The target is a response regulator receiver domain-containing protein from Roseobacteraceae: MSDKITSILVIEDSAADREMFRRVLGQICAADVQVCFAADLATARQRLDEHLVAFIILDNVLPDGRGADFISELAQHRDWQKIPVLVVSDWPTPFMFDKVRNARAKAILSKDDFRAPVIRPYIENIPHAAKRA

The starting binder is a 118-residue nanobody: QVQLQESGGGLVQPGGSLRLSCIASGRTYILSKMGWFRQVPGKERTFVSGIKLNDDSTYYVNSVKGRFTISRDRAKNTVYLQMNSLKPEDTAVYYCAARKKGSVNWYWGQGTQVTVSS

Structure prediction before any mutation:
């Protein structure tokens, strides 16, 4: 009950890119939405166990695996399969579009397009834990 | 439209080196990113290394860090991949890739075979 705060999880190993994501999300997110970060997939799994994650922003090139494979892991996981995913990467693989479509991920964007007007439609309507009561 | 032509592949012993080249031609001024992917038969094409053309920042998959170096010659519209300390698991067809700003789709070269075998 005390962990009802809705979180967006950002999975990105570059400190500079994490700062950029933090700034853009700060322009968009309501005060009751927490943004949490993971620099690798192992940490991302810990965050998913620790928080009510309502949305994932995922880079493809990560130190302990590919984001593309993690999309498949999420889609097969009993507890995480319904979490929407937005892929934001400068180095997408050719088959990521099939993985995104099959896992019902929202889109693939370049980091150049990670700007408030572009991102707001994907995240402004995420469910809040308080409305679920 | 953009055309990409790779060269420099071949057969090399483990521990050896190769240098791949990719010459871009056509409307190259629209490009924002170039790089290298590789593909083993029956597997997906996977990212190896990339360079952002605006600031020359470089990126590598972890399995090649410290062994491969991406660079470019801006005057020649050419991107290079210096591959050192080659291993049998580096055997693949290597594809040059390029894309314009705001696109997630790649222009591709025809590929060049790299074989690391004793």
């Amino acid at each position: 009950m005390s962990d009802k705060i809705t979180s967006i999880l950002v999975i990105e190993d570059s400190a500079a890119d994490r700062e950029m994501f933090r700034r853009v999300l700060g322009q968009i997110c309501a005060a009751d939405v927490q943004v949490c970060f993971a620099a690798d997939l192992a940490t991302a799994r810990q965050r998913l166990d620790e928080h009510l994650v309502a949305f994932i922003i995922l880079d493809n090139v990560l130190p302990d695996g590919r984001g593309a494979d993690f999309i498949s892991e999420l889609a097969q996981h009993r507890d995480w399969q319904k979490i929407p995913v937005l892929v934001v990467s400068d180095w997408p693989t050719p088959f990521m579009f099939d993985k995104v479509r099959n896992a019902r991920a929202k889109a693939i964007l370049s980091k150049d397009d990670f700007r408030a007007p572009v991102i707001r439609p994907y995240i402004e309507n995420i469910p809040h834990a308080a409305k679920r009561a | 439209q953009v055309q990409l032509q790779e060269s420099g592949g071949g057969l090399v012993q483990p521990g050896g080196s190769l240098r791949l080249s990719c010459i871009a031609s056509g409307r190259t001024y629209i490009l924002s990113k170039m790089g290298w992917f590789r593909q083993v038969p029956g597997k997906e094409r996977t990212f190896v290394s990339g360079i952002k053309l605006n600031d020359d920042s470089t990126y590598y998959v972890n399995s090649v860090k410290g062994r491969f170096t991406i660079s470019r010659d801006r005057a020649k519209n050419t991107v290079y991949l210096q591959m050192n300390s080659l291993k049998p698991e580096d055997t693949a067809v290597y594809y040059c890739a390029a894309r314009k700003k705001g696109s997630v789709n790649w222009y591709w070269g025809q590929g060049t075979q790299v074989t690391v075998s004793s």

Numbering runs sequentially along each chain, not by an antibody scheme. The site centres on the target's Asp90–Phe95 loop, flanked by Val61, Pro63 and Arg66 and by Ile108, Leu109 and Asp112. The nanobody meets it with all three CDRs and its framework face. All structures and binding outcomes here are computational estimates, and none has been measured. Each round edits the best design so far, the parent.

## Round 1: Lys33→His

Taken on its own, Lys33→His appears to favor binding in the prediction. In CDR1, the lysine packs on the target's Asp90 and Trp91 and forms salt bridges with Asp90 and Asp112. Histidine keeps the packing without the bridges, while binder Glu44 gains packing on target Arg66, and binder Val104 on target Pro92. Perhaps a compact ring sits better beside the tryptophan than a long, charged chain. This becomes the parent.

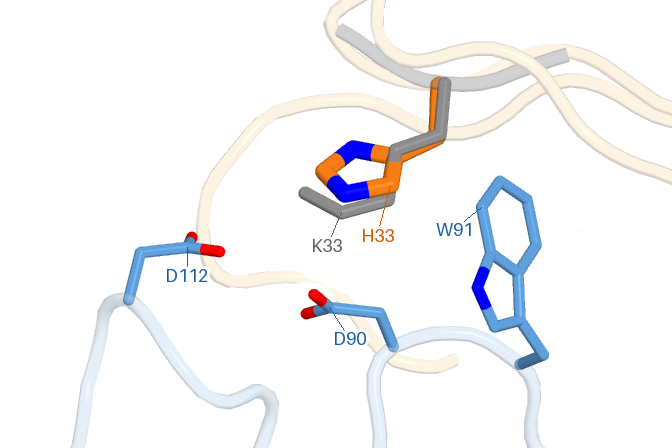
Lys33→His beside target Asp90, Trp91 and Asp112, with the old side chain gray, the new one orange and target residues blue. Here and below, any dashes link polar atoms that lie close in one sampled model; the discussion ignores those that don't recur across predictions.

## Round 2: Gly50→Asp

My guess from the modelling is that Gly50→Asp greatly weakens binding. This CDR2 glycine only grazes the target's Trp91, and the variant cannot be placed with confidence. Aspartate may be too bulky here, or its charge unwelcome near the target's Asp90. The parent stands.

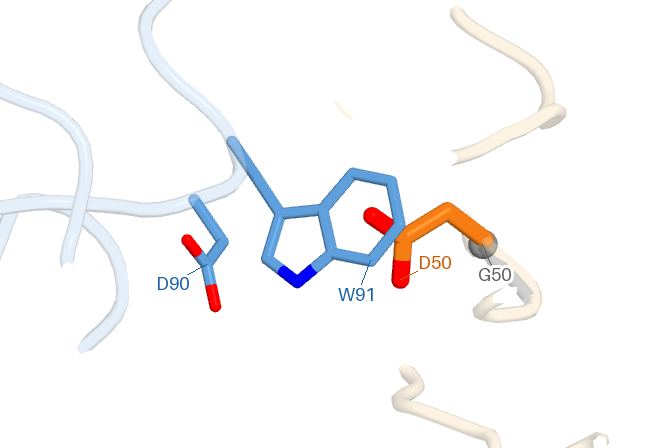
Gly50→Asp laid onto the parent's pose, with target Asp90 and Trp91.

## Round 3: Gly50→Lys

The predicted effect of Gly50→Lys on binding, judged against the parent, is a large reduction. Again no reliable pose emerges. Since both charges fare badly, I suspect a lack of room beside the target's Trp91. Glycine stays.

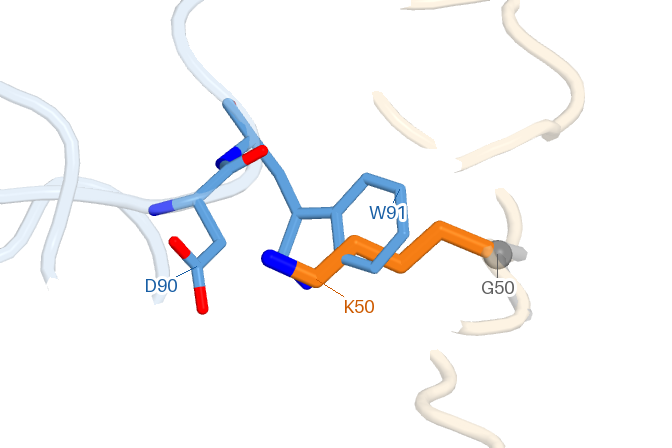
Gly50→Lys laid onto the parent's pose, with target Asp90 and Trp91.

## Round 4: Asn105→Ser

By itself, Asn105→Ser appears to be binding-neutral in the model. Neither side chain at this CDR3 position holds a steady contact with the target, so there is little to gain or lose. The edit is dropped.

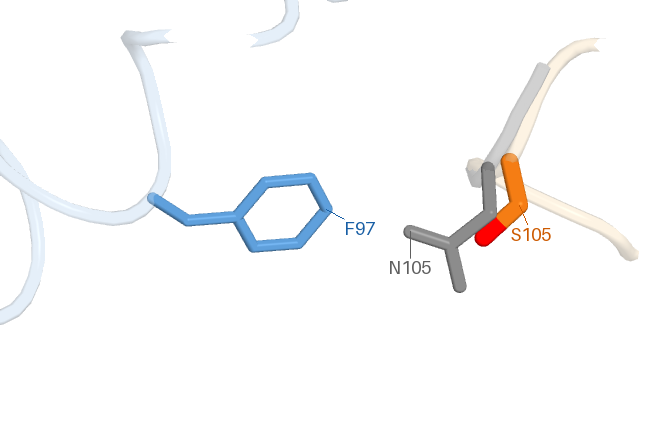
Asn105→Ser, shown with target Phe97.

## Round 5: Lys101→Thr

I expect that Lys101→Thr leaves binding about unchanged. Both residues pack from CDR3 on the target's Asp112. The lysine makes no salt bridge there, which may be why its charge is dispensable. The parent keeps lysine.

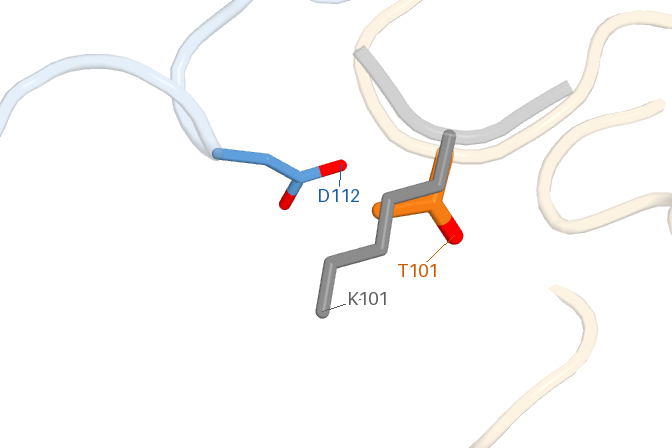
Lys101→Thr beside target Asp112.

## Round 6: Trp106→Arg

Against the parent, the computed effect of Trp106→Arg is a large loss of binding. This CDR3 tryptophan packs on the target's Trp91 and Pro92 and hydrogen-bonds to the Pro92 backbone. With arginine, the pose becomes uncertain. Arginine can donate hydrogen bonds too, but probably cannot replace a broad, rigid indole against those rings. Tryptophan stays.

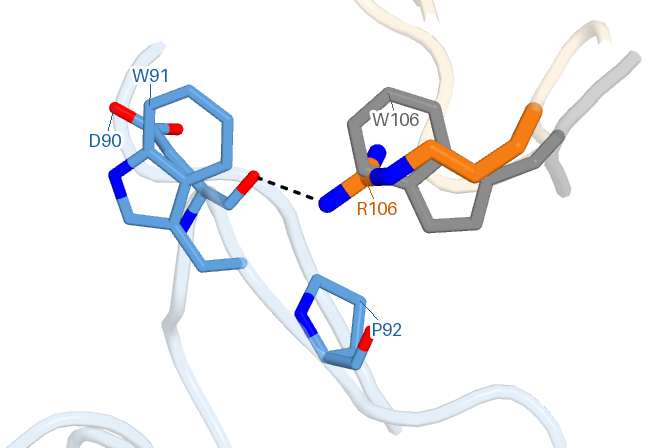
Trp106→Arg with target Asp90, Trp91 and Pro92.

## Round 7: Gly102→Arg

On its own, Gly102→Arg is predicted to favor binding. The CDR3 glycine merely brushes the target's Ser110, Asp112 and Asp113. Arginine packs on Asp112, Asp113 and Arg115, and hydrogen-bonds to Asp112 in links involving each residue's backbone. No salt bridge appears, but the added contact on an acidic patch seems to outweigh the like charge of target Arg115. The edit is carried forward.

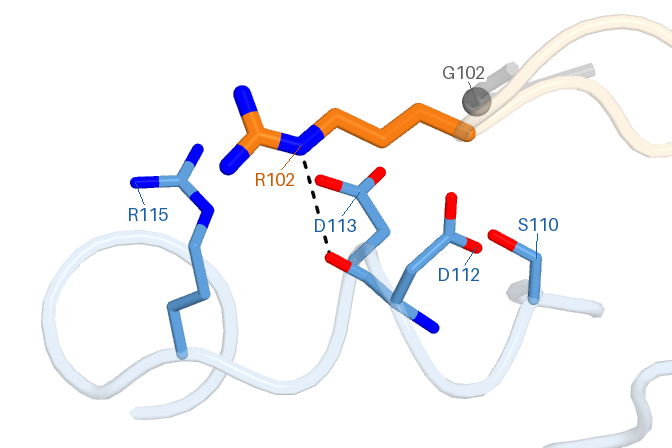
Gly102→Arg with target Ser110, Asp112, Asp113 and Arg115.

## Round 8: Asn105→Thr

My reading of the prediction is that Asn105→Thr leaves binding much as it was. Both residues only skim the target's Phe97, so threonine's methyl group apparently finds little to pack against. Asparagine remains.

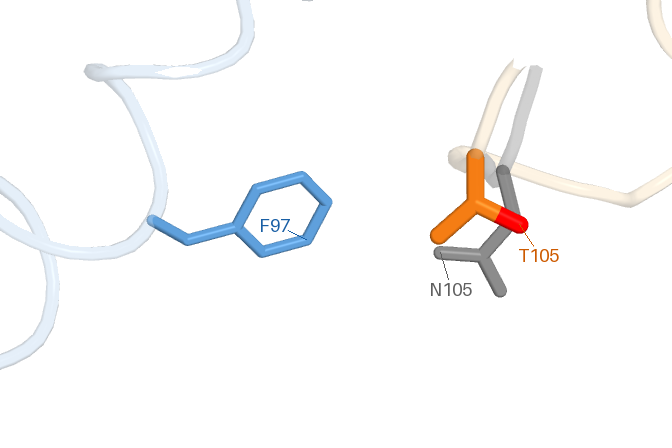
Asn105→Thr near target Phe97.

## Round 9: Ile30→Ser

The modelled effect of Ile30→Ser on binding, relative to the parent, is neutral. Neither residue at this CDR1 position steadily touches the target. The hydrogen bond from binder Arg102's backbone to target Asp112 disappears, at no evident cost. The edit is not kept.

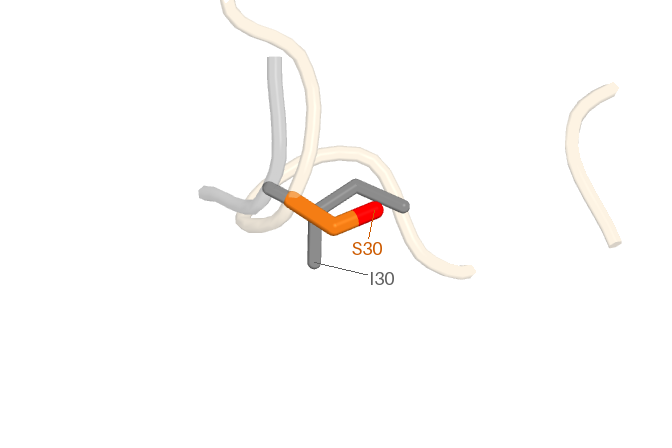
Ile30→Ser, with no target residue close enough to draw.

## Round 10: Gly50→Ser

Taken alone, Gly50→Ser appears to strongly disfavor binding in the model. The glycine's light contact with target Trp91 gives way to an unresolved pose. Serine is small and uncharged, so even a little bulk may be too much, or the backbone may need glycine's conformational freedom. The parent is unchanged.

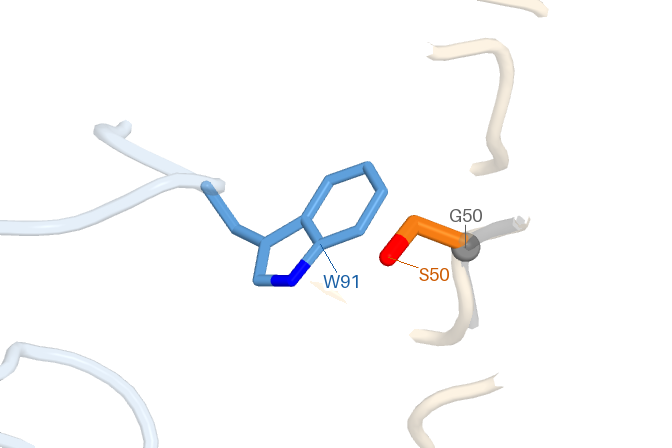
Gly50→Ser laid onto the parent's pose, with target Trp91.

## Round 11: Ser103→Arg

My expectation is that Ser103→Arg makes little difference to binding. Serine and arginine alike only brush the target's Ser110. Although it adjoins Arg102 in CDR3, this arginine finds no acidic partner, and it is set aside.

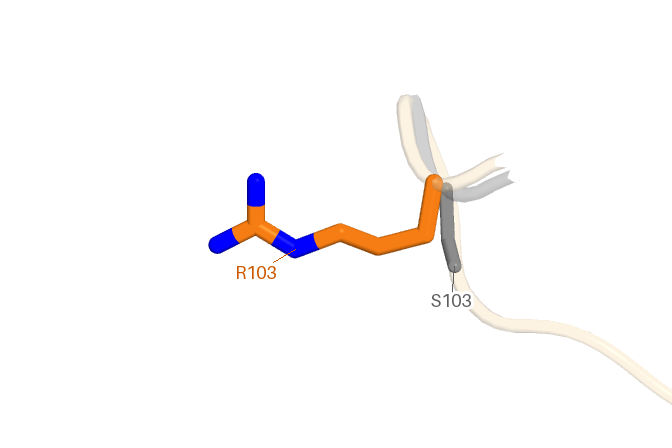
Ser103→Arg, with no target residue near enough to show.

## Round 12: Gly50→Val

Judged against the parent, the predicted effect of Gly50→Val is a steep reduction in binding. A hydrophobic group might seem a natural neighbour for the target's Trp91, yet no dependable pose results. Acidic, basic, polar and apolar replacements all fare alike, suggesting that what matters is having no side chain. Glycine is retained.

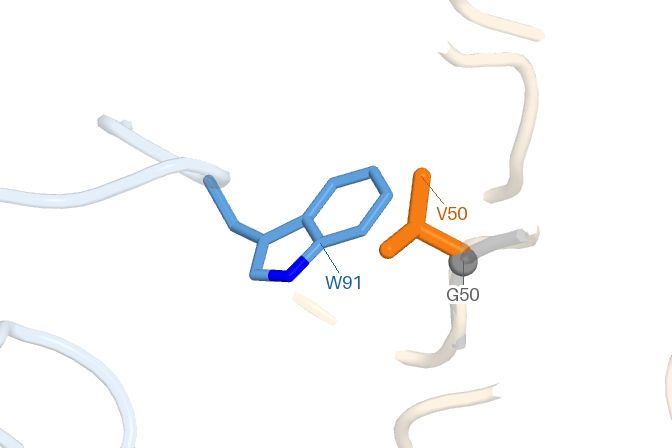
Gly50→Val laid onto the parent's pose, with target Trp91.

## Round 13: Tyr59→Lys

In isolation, Tyr59→Lys appears to favor binding, as computed. The CDR2 tyrosine packs only on the target's Trp91. Lysine keeps that contact, adds packing on Val61 and forms a salt bridge with Asp13. Its hydrocarbon stem probably does the ring's job while its charged tip reaches a new partner. This becomes the parent.

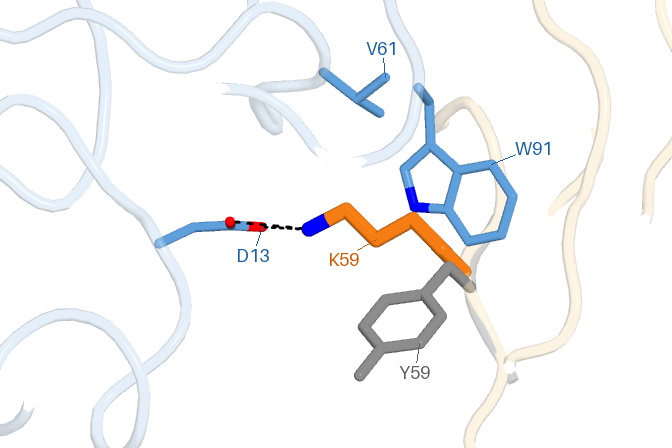
Tyr59→Lys with target Asp13, Val61 and Trp91.

## Round 14: Asn105→Thr

My guess from the model is that Asn105→Thr, now on the Lys59 parent, leaves binding unchanged. Neither residue makes a lasting target contact, and the edit is again dropped.

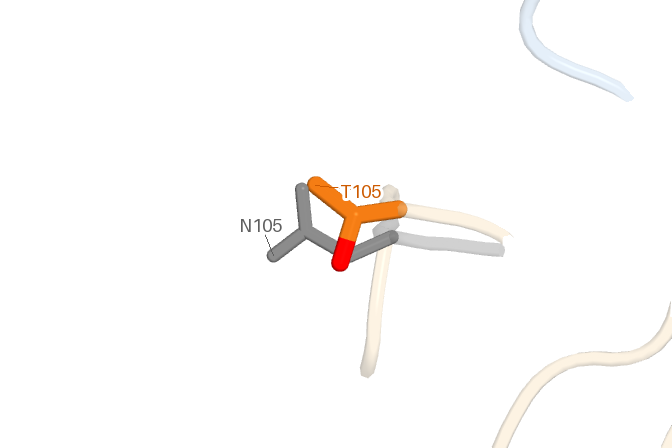
Asn105→Thr, with no target residue within drawing range.

## Round 15: Asn54→Arg

The computed effect of Asn54→Arg, compared with the parent, is neutral. This CDR2 position has no steady target contact before or after. Binder Arg102 loses its backbone's hydrogen bond to target Asp112 and its packing on target Arg115, apparently without penalty. Asparagine stays.

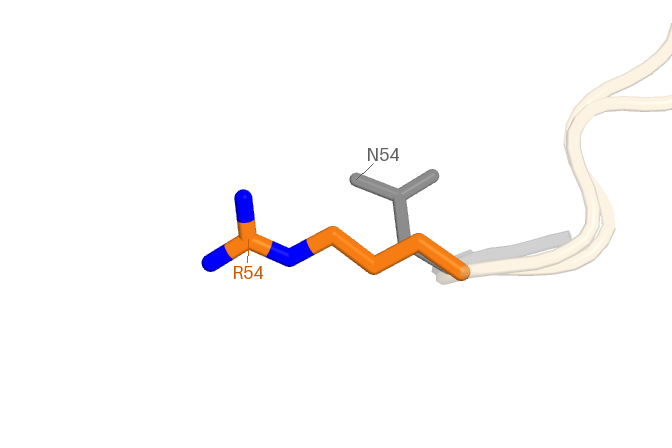
Asn54→Arg, with no target residue close enough to draw.

## Round 16: Ile30→Ser

Taken on its own, Ile30→Ser is predicted to be binding-neutral on this parent as well. The position still makes no stable target contact. Binder Arg102 sheds the same two contacts as in the previous round, which suggests they are marginal. Isoleucine stays.

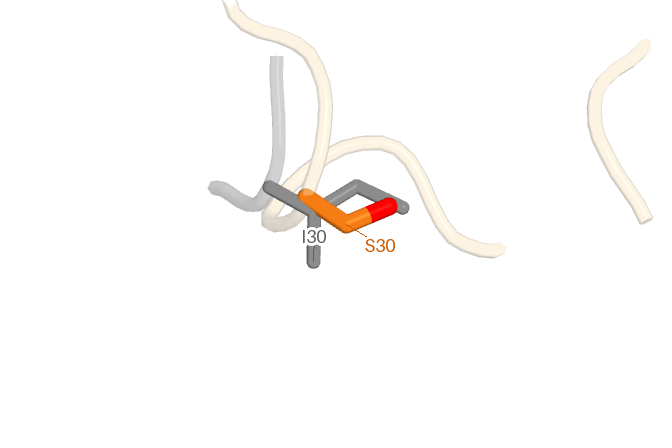
Ile30→Ser, with no target residue near enough to show.

## Round 17: Val104→Ser

I expect from the modelling that Val104→Ser weakens binding. The CDR3 valine packs on the target's Pro92, Ile108, Leu109 and Ser110, whereas serine keeps only Ile108. Binder Arg45 also loses target Pro94, and binder Arg102 loses its packing and its backbone's hydrogen bond on target Asp112. New packing, of binder Glu44 on target Lys99 and binder Lys52 on target Asp90 and Trp91, does not compensate. A small polar group probably leaves this largely hydrophobic patch poorly filled. Valine stays.

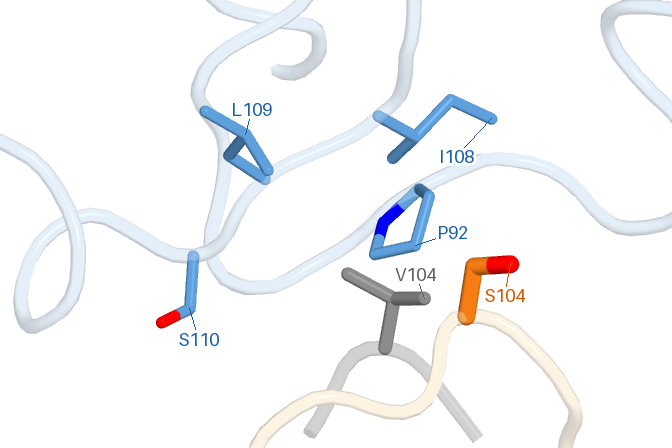
Val104→Ser with target Pro92, Ile108, Leu109 and Ser110.

## What this target wants

The best design carries Lys33→His, Gly102→Arg and Tyr59→Lys. It is predicted to bind far better than the start, with a confidently modelled interface: QVQLQESGGGLVQPGGSLRLSCIASGRTYILSHMGWFRQVPGKERTFVSGIKLNDDSTKYVNSVKGRFTISRDRAKNTVYLQMNSLKPEDTAVYYCAARKKRSVNWYWGQGTQVTVSS

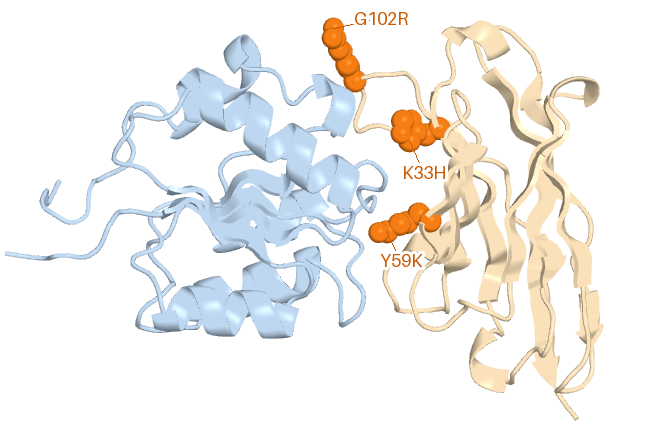
The whole final complex, with the target pale blue, the binder pale orange and side chains that differ from the start as orange spheres.

The predictions favor a close fit around the target's Trp91 and Pro92. On the binder, that means tryptophan at 106, a hydrophobic residue such as valine at 104, glycine at 50, and histidine over lysine at 33, where it hydrogen-bonds to target Asp90 in the final model. They also favor long, basic side chains where an acidic partner is in reach: Lys59 for target Asp13, and Arg102 for target Asp112 and Asp113.

Other contacts persist but are untested by edits. Binder Arg99 forms a salt bridge with target Asp90. In the framework, Phe37, Arg45 and Trp108 pack on target Pro94, Phe47 on target Val61 and Trp91, and Asn62 on target Pro63, while Glu44 ends up bridging to target Arg66 and Lys99.

The edits tried at binder positions 30, 54, 101, 103 and 105 make little predicted difference, so added positive charge alone seems not to help. What the predictions disfavor is a side chain at 50, exchanging the indole at 106 for a charged chain, and a small polar residue at 104.